# Reading an antibody interface with IsdH

Target, a NEAT domain of Staphylococcus aureus iron-regulated surface determinant protein H (IsdH): TADNWRPIDFQMKNDKGERQFYHYASTVEPATVIFTKTGPIIELGLKTASTWKKFEVYEGDKKLPVELVSYDSDKDYAYIRFPVSNGTREVKIVSSIEYGENIHEDYDYTLMVFAQPITNNPDDYVD

Starting antibody Fv: VH: QVQLQESGPGLVKPSETLSLTCTVSGFDQVFDLYHWVRQAPGKGLEWLGVITLSGRTNYNTPFTSRLTISVDTSKNQFSLKLSSVTAADTAVYYCARANLYVFDHWGQGTLVTVSS VL: EIVLTQSPDFQSVTPKEKVTITCRASQSVGNRLHWYQQKPDQSPKLLIKHATTRESGIPSRFSGSGSGTDFTLTINSLEAEDAATYYCQQGFSSPLTFGQGTKLEIK

The predicted pose of the binder on its target:
């Protein structure tokens, strides 16, 4: 139970509402929320980071500023952070990956749906 | 089509600060890192350091006391300042974009000569 | 710091011949070994990433192999335009390092 962060649960769903197994399996669990003076920040680990060409996160129509915090080259894990609005229940992910010489773009999106609204108060979270 | 272009003075006096700017066509991908690499005449490539879009930096060990890399995303620029230069700092300076640590796009390079 | 040692330093070659260039790392870098071509007065150009993956637009005569500490760049039928200096680079740990370069010239 850290004073400034909590683990969070989520599901990944495609634009048809189906569980998106690839994105779900490509993350390092758990994701975390970090509590700051300016609001909550989500930290998420991404597996096979070297295959991602695009990884954008949206809250509604607003493109969120995504920060690369660290990269573990041995495991090929990248850790990113993005701020969310207090009370956010989901964000939209638009991404693309490279297999060999081909790039697969996800022109549709994946939803990252949080198990609870994201707030900036550690007391709202079970530890 | 990512494009990178270095700009700055080509001649710098010893003991002064070398200052270069790289203009990038756009900062669009979270895993893109922005690097400076140099090449002394007739020599190989030497990595200087890296910056993320959020301003996190990592510098090659010999340069930690003299090197500052910065980014201004509103201007699509990142920059290099190398203080207390000597003739040994004469080199072609490249800015580069990397997907993580793979340098997939390079500027054309700019020669900086350190001379009285 | 991971030292990358290339071999040979220099090679004069005849068009159409097969050329191999090696890169040895002082410790394992997994597959985080990348190859670049630099022609005179030009910037480096990425050829092969992650030891074996050819970058888009790179002719199929270029290939890479190896993992861990021993890596090879192969040009399977040399063309005149391939006269250049070739560098390996590791992206496994900071500081990022390059090999000393291998210069290929055409006979």
């Amino acid at each position: 139970t850290a004073d400034n962060w909590r683990p969070i649960d989520f599901q990944m769903k495609n634009d048809k509402g189906e569980r998106q197994f690839y994105h779900y399996a490509s993350t390092v669990e758990p994701a975390t929320v970090i509590f700051t003076k300016t609001g909550p920040i989500i930290e998420l680990g991404l597996k096979t980071a070297s295959t991602w060409k695009k990884f954008e996160v949206y809250e509604g129509d607003k493109k969120l500023p995504v920060e690369l915090v660290s990269y573990d080259s041995d495991k090929d894990y990248a850790y990113i952070r993005f701020p969310v609005s207090n009370g956010t229940r989901e964000v939209k992910i638009v991404s693309s990956i490279e297999y060999g010489e081909n790039i697969h773009e996800d022109y549709d999106y994946t939803l990252m749906v949080f198990a609870q609204p994201i707030t900036n108060n550690p007391d709202d979270y079970v530890d | 089509q990512v494009q990178l272009q270095e700009s700055g003075p080509g001649l710098v006096k010893p003991s002064e600060t070398l200052s270069l700017t790289c203009t990038v066509s756009g900062f669009d991908q979270v895993f893109d890192l922005y690097h400076w690499v140099r090449q002394a005449p007739g020599k190989g490539l030497e990595w200087l350091g890296v910056i993320t879009l959020s301003g996190r930096t990592n510098y090659n060990t010999p340069f930690t006391s003299r090197l500052t890399i910065s980014v201004d995303t509103s201007k699509n620029q990142f920059s290099l300042k190398l203080s207390s230069v000597t003739a040994a700092d004469t080199a072609v300076y490249y800015c580069a974009r990397a997907n993580l640590y793979v340098f997939d796009h390079w500027g054309q390079g700019t020669l900086v000569t350190v001379s009285s | 710091e991971i030292v990358l040692t290339q071999s040979p330093d220099f090679q004069s070659v005849t068009p159409k011949e097969k050329v191999t260039i090696t890169c040895r790392a002082s410790q394992s870098v997994g597959n985080r070994l990348h190859w670049y071509q630099q022609k005179p007065d030009q910037s480096p150009k990425l050829l092969i990433k992650h030891a074996t993956t050819r970058e888009s637009g790179i002719p199929s005569r270029f290939s890479g192999s190896g993992s861990g500490t021993d890596f090879t760049l192969t040009i399977n039928s040399l063309e005149a335009e391939d006269a250049a200096t070739y560098y390996c680079q590791q992206g496994f740990s900071s500081p990022l390092t390059f090999g000393q370069g291998t210069k290929l010239e055409i006979k």

The site combines hydrophobic residues, including L46, W52, L68 and Y71, with charged ones such as K53, E67 and D76. Antibody residues are marked HC (heavy chain) or LC (light chain); unmarked residues are the target's. Numbering is sequential along each chain. Every structure and outcome here is predicted, and none comes from a binding measurement.

## Step 1

What do HC F31→L, HC N99→Q and LC H50→D do? The phenylalanine nestles among L46, A49, W52, L68 and A78, the asparagine hydrogen-bonds to W52's backbone, and the histidine grazes S50.

They are predicted to weaken binding. The glutamine keeps its bond, but the leucine reaches only L46, suggesting an underfilled hydrophobic patch.

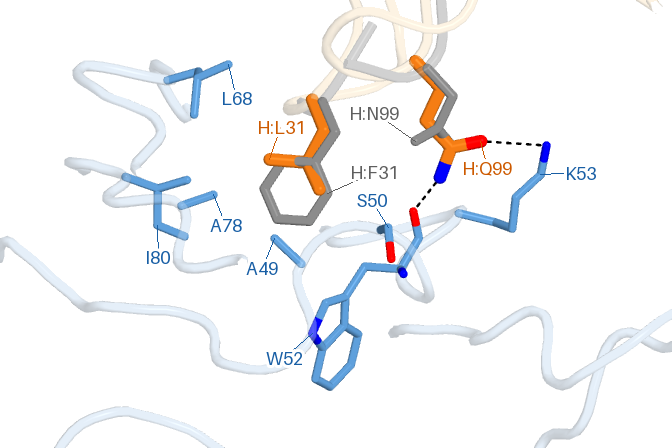
HC F31→L and HC N99→Q near W52, K53 and L68, with old side chains gray, new ones orange and target residues blue. Throughout, dashed lines are the polar contacts of just the one model drawn; only those that persist from model to model count as bonds in the text.

## Step 2

What about HC N99→E, at the W52 bond, with HC L100→Y, where leucine rests against A49, S50 and Y71?

Predicted binding holds level, so the start stays. The glutamate forms a salt bridge with K53 and the tyrosine bonds to A49's backbone, perhaps offsetting the lost W52 bond.

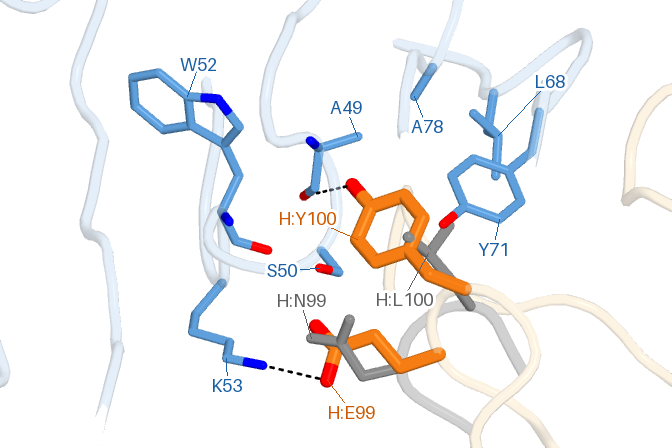
HC L100→Y and HC N99→E near A49, K53 and Y71.

## Step 3

How do HC V30→E, HC F31→I and LC G91→Q fare? The valine touches V66, the phenylalanine occupies the hydrophobic patch, and the glycine skims S73.

They bring a predicted loss, with no reliable placement of the antibody. Adding charge and removing a ring may suit this nonpolar surface poorly.

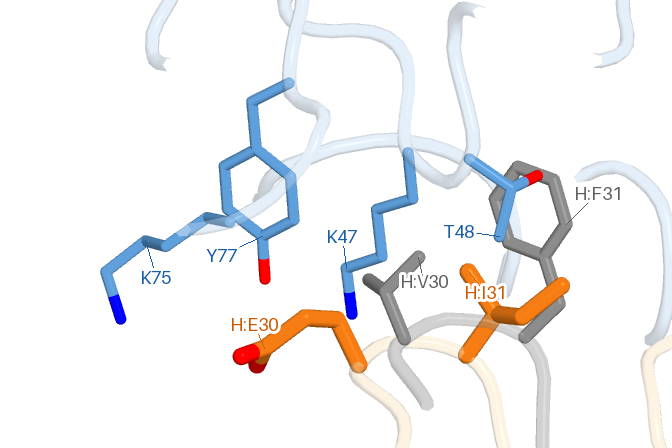
HC F31→I and HC V30→E near K47 and Y77, with the old binder overlaid on the new pose.

## Step 4

What follows from HC D28→K, HC Q29→D and LC F92→N? The aspartate lies near E56, the glutamine touches K53 and K54, and the phenylalanine leans on D74.

Predicted binding barely moves. LC N92 hydrogen-bonds to D74, while HC D29 puts an acid back near E56, possibly just relocating the repulsion.

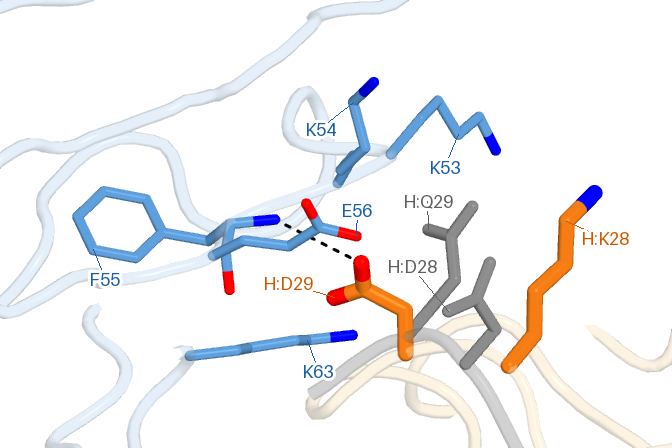
HC Q29→D and HC D28→K near K54, F55 and E56.

## Step 5

HC R56 pairs with E67 and touches V69. What happens with HC R56→N, plus HC L100→F beside Y71 and LC F92→S beside D74?

The prediction is a near tie. The salt bridge disappears, but HC F100 additionally reaches L68 and A78, which may compensate.

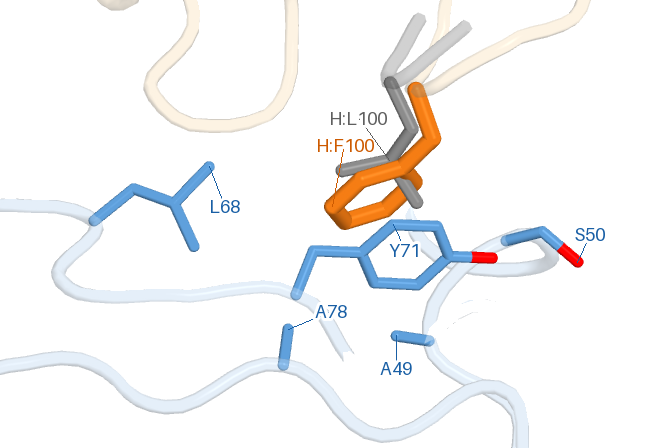
HC L100→F among A49, L68, Y71 and A78.

## Step 6

What if HC T52→I, at a faint contact with L68, accompanies HC L100→A, at the contact with A49, S50 and Y71?

A large predicted loss follows, without a dependable binding geometry. Alanine may be too short to cover this surface, though the isoleucine could also interfere.

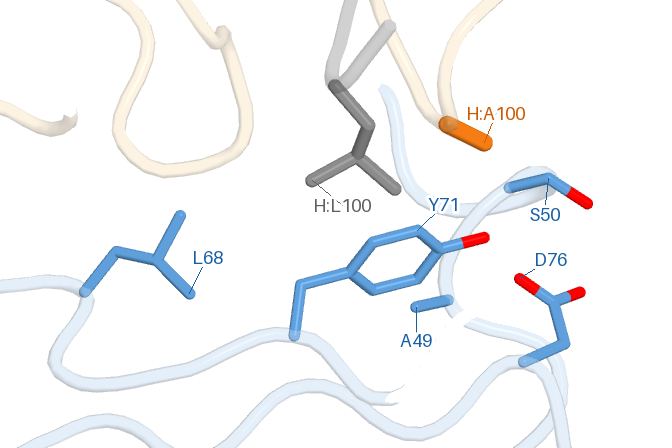
HC L100→A near A49, S50 and Y71.

## Step 7

How do HC R56→M, HC L100→E and LC H50→I compare? They replace E67's partner, the leucine against Y71 and the histidine brushing S50.

They are predicted to weaken binding greatly, and the antibody's position becomes uncertain. Losing a salt bridge and pressing charge against nonpolar residues are both plausible causes.

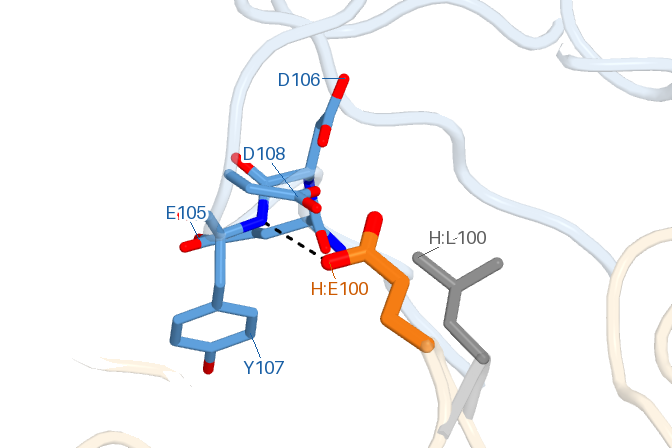
HC L100→E near D106 and Y107, with the old binder overlaid on the new pose.

## Step 8

What comes of HC L53→R and LC R32→K? The leucine has no lasting contact, while the arginine bonds to S73's backbone and touches D76.

A large predicted gain makes this the running best. HC R53 hydrogen-bonds to V66's backbone, and LC K32 forms a salt bridge with D76. Either polar anchor, or both, could be responsible.

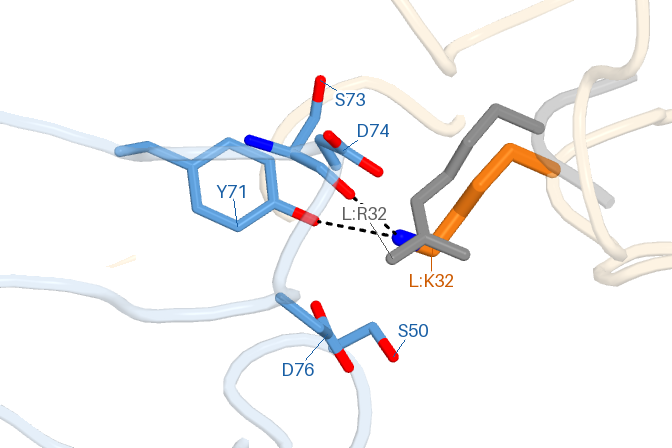
LC R32→K near S73, D74 and D76.

## Step 9

HC Q29 now touches K54, and HC S54 hydrogen-bonds to E67. What do HC Q29→L and HC S54→K change?

The result is a predicted loss. The leucine only grazes K53. The lysine pairs with E67 as HC R56 loses that pairing, so the two may compete.

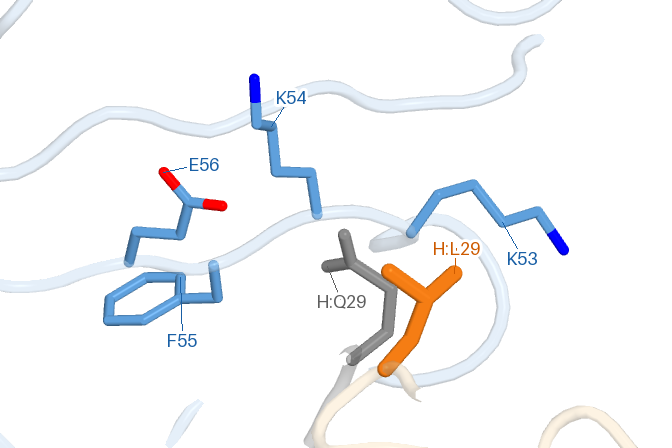
HC Q29→L near K53 and K54.

## Step 10

What about HC A98→G, HC N99→Y and LC F92→K? The alanine lacks a steady partner, the asparagine bonds to W52 and K53, and the phenylalanine touches D74.

Binding is predicted to weaken. The tyrosine bonds to the backbone of A49, S50 and W52, yet HC F31 loses L46 and F55. The added bulk may disturb that packing.

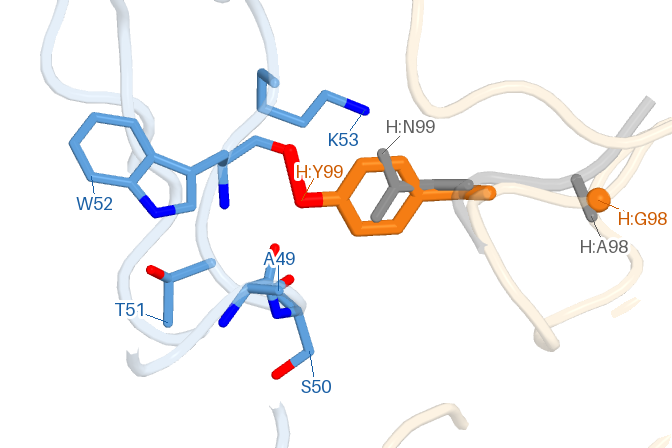
HC N99→Y and HC A98→G near S50, W52 and K53.

## Step 11

How do HC Q29→E, HC N58→E and HC D104→E fare? Among the old residues, only the glutamine has a persistent contact, with K54.

They give a predicted gain and join the running best. HC E104 forms a salt bridge with K53, probably through its longer reach. This may outweigh its proximity to E98 and that of HC E29 to E56. HC E58 finds no partner.

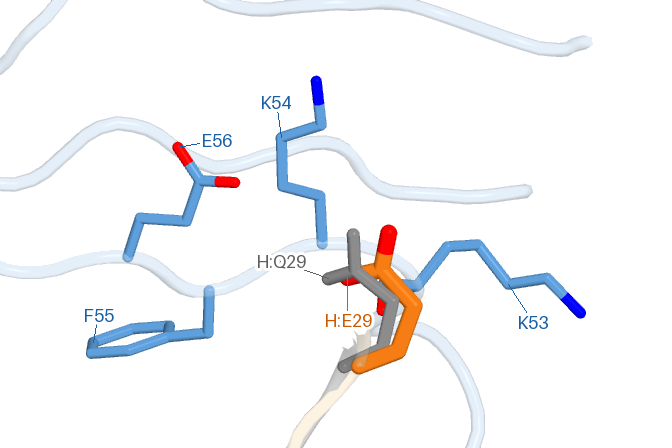
HC Q29→E near K54 and E56.

## Step 12

What happens when HC R56→S replaces the partner of E67 and V69, and LC F92→Y alters the ring against D74?

The pair is predicted to weaken binding. The tyrosine keeps its contacts, but the serine holds none, making it the likelier cause even though HC R53 picks up E67.

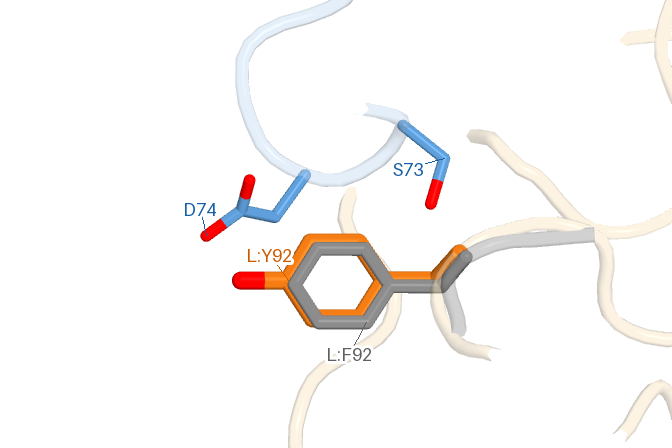
LC F92→Y beside S73 and D74.

## Step 13

Both HC S54 and HC R56 contact E67. What do HC S54→K and HC R56→L do there?

The predicted loss is large. The leucine retains V69, but the lysine touches E67 without a salt bridge. HC R53 supplies one, apparently not enough, and HC N99 loses its W52 bond.

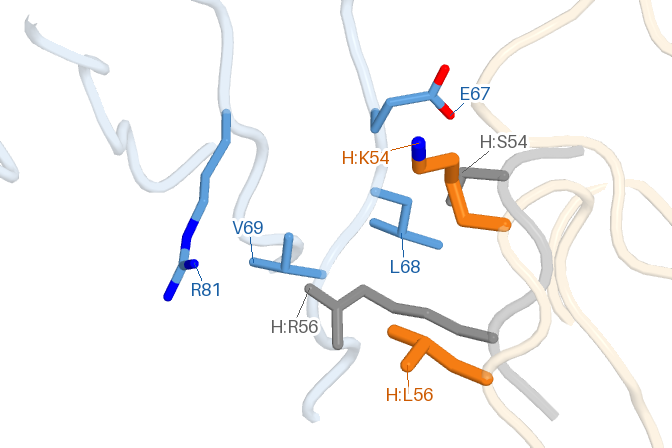
HC R56→L and HC S54→K near E67, V69 and R81.

## Step 14

What of LC T52→N and LC F92→N? The threonine has no stable contact; the phenylalanine touches D74 and bonds to S73 through its own backbone.

They are predicted to strengthen binding slightly, and both are carried forward. LC N92 keeps only the S73 bond and LC N52 adds nothing, so the contacts leave the gain unexplained.

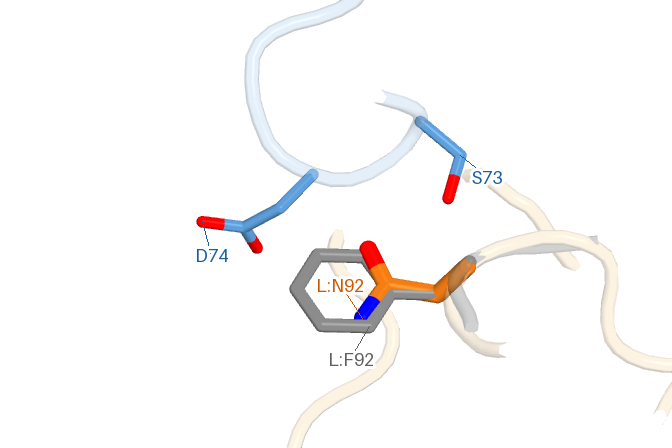
LC F92→N beside S73 and D74.

## Step 15

How do HC Y34→F, HC N99→Y and HC E104→D compare? The old tyrosine lacks a regular partner, the asparagine bonds to W52, and the glutamate pairs with K53.

They bring a predicted loss. HC Y99 bonds to the backbone of W52 and K53, but the K53 salt bridge and HC R53's bond to V66 vanish, probably costing more.

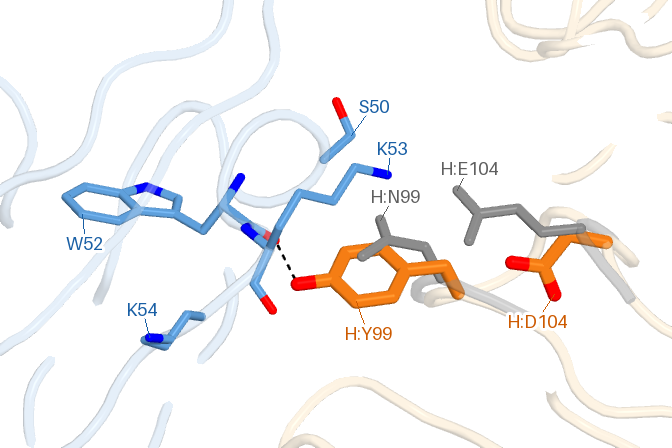
HC N99→Y and HC E104→D near W52 and K53.

## Step 16

What follows from LC G91→S and LC N92→F, where the glycine skims S73 and the asparagine's backbone bonds to it?

Predicted binding is essentially unchanged, and the running best stands. The ring regains D74, while E67 switches from HC R56 to HC R53 and the W52 bond drops out. These shifts may cancel.

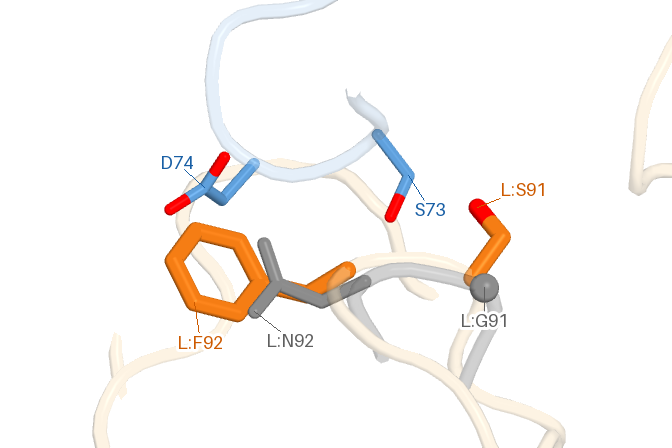
LC N92→F and LC G91→S beside S73 and D74.

## What the predictions favor

The best design comes from step 14. It carries HC Q29→E, HC L53→R, HC N58→E, HC D104→E, LC R32→K, LC T52→N and LC F92→N, for a large predicted gain over the start and a confidently modelled interface.

Its sequence: VH: QVQLQESGPGLVKPSETLSLTCTVSGFDEVFDLYHWVRQAPGKGLEWLGVITRSGRTEYNTPFTSRLTISVDTSKNQFSLKLSSVTAADTAVYYCARANLYVFEHWGQGTLVTVSS VL: EIVLTQSPDFQSVTPKEKVTITCRASQSVGNKLHWYQQKPDQSPKLLIKHANTRESGIPSRFSGSGSGTDFTLTINSLEAEDAATYYCQQGNSSPLTFGQGTKLEIK

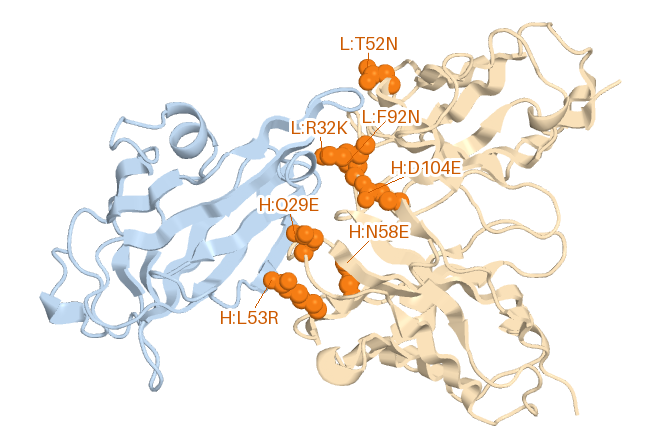
The final complex, with the target pale blue, the binder pale orange and side chains that differ from the start as orange spheres.

Because every step combines edits, preferences at single positions are inferences. The predictions favor phenylalanine at HC 31, against L46, W52 and L68, and leucine or an aromatic ring at HC 100, against A49 and Y71.

Around these, they favor arginine at HC 53 for V66's backbone and at HC 56 for E67, glutamate at HC 104 for K53, and lysine at LC 32 beside D76. Compact asparagine suits HC 99. LC 92 accepts several side chains, probably because its backbone makes the bond to S73.

They disfavor smaller aliphatic residues at HC 31, alanine or glutamate at HC 100, tyrosine at HC 99, lysine at HC 54, and giving up HC R56 without compensating packing nearby.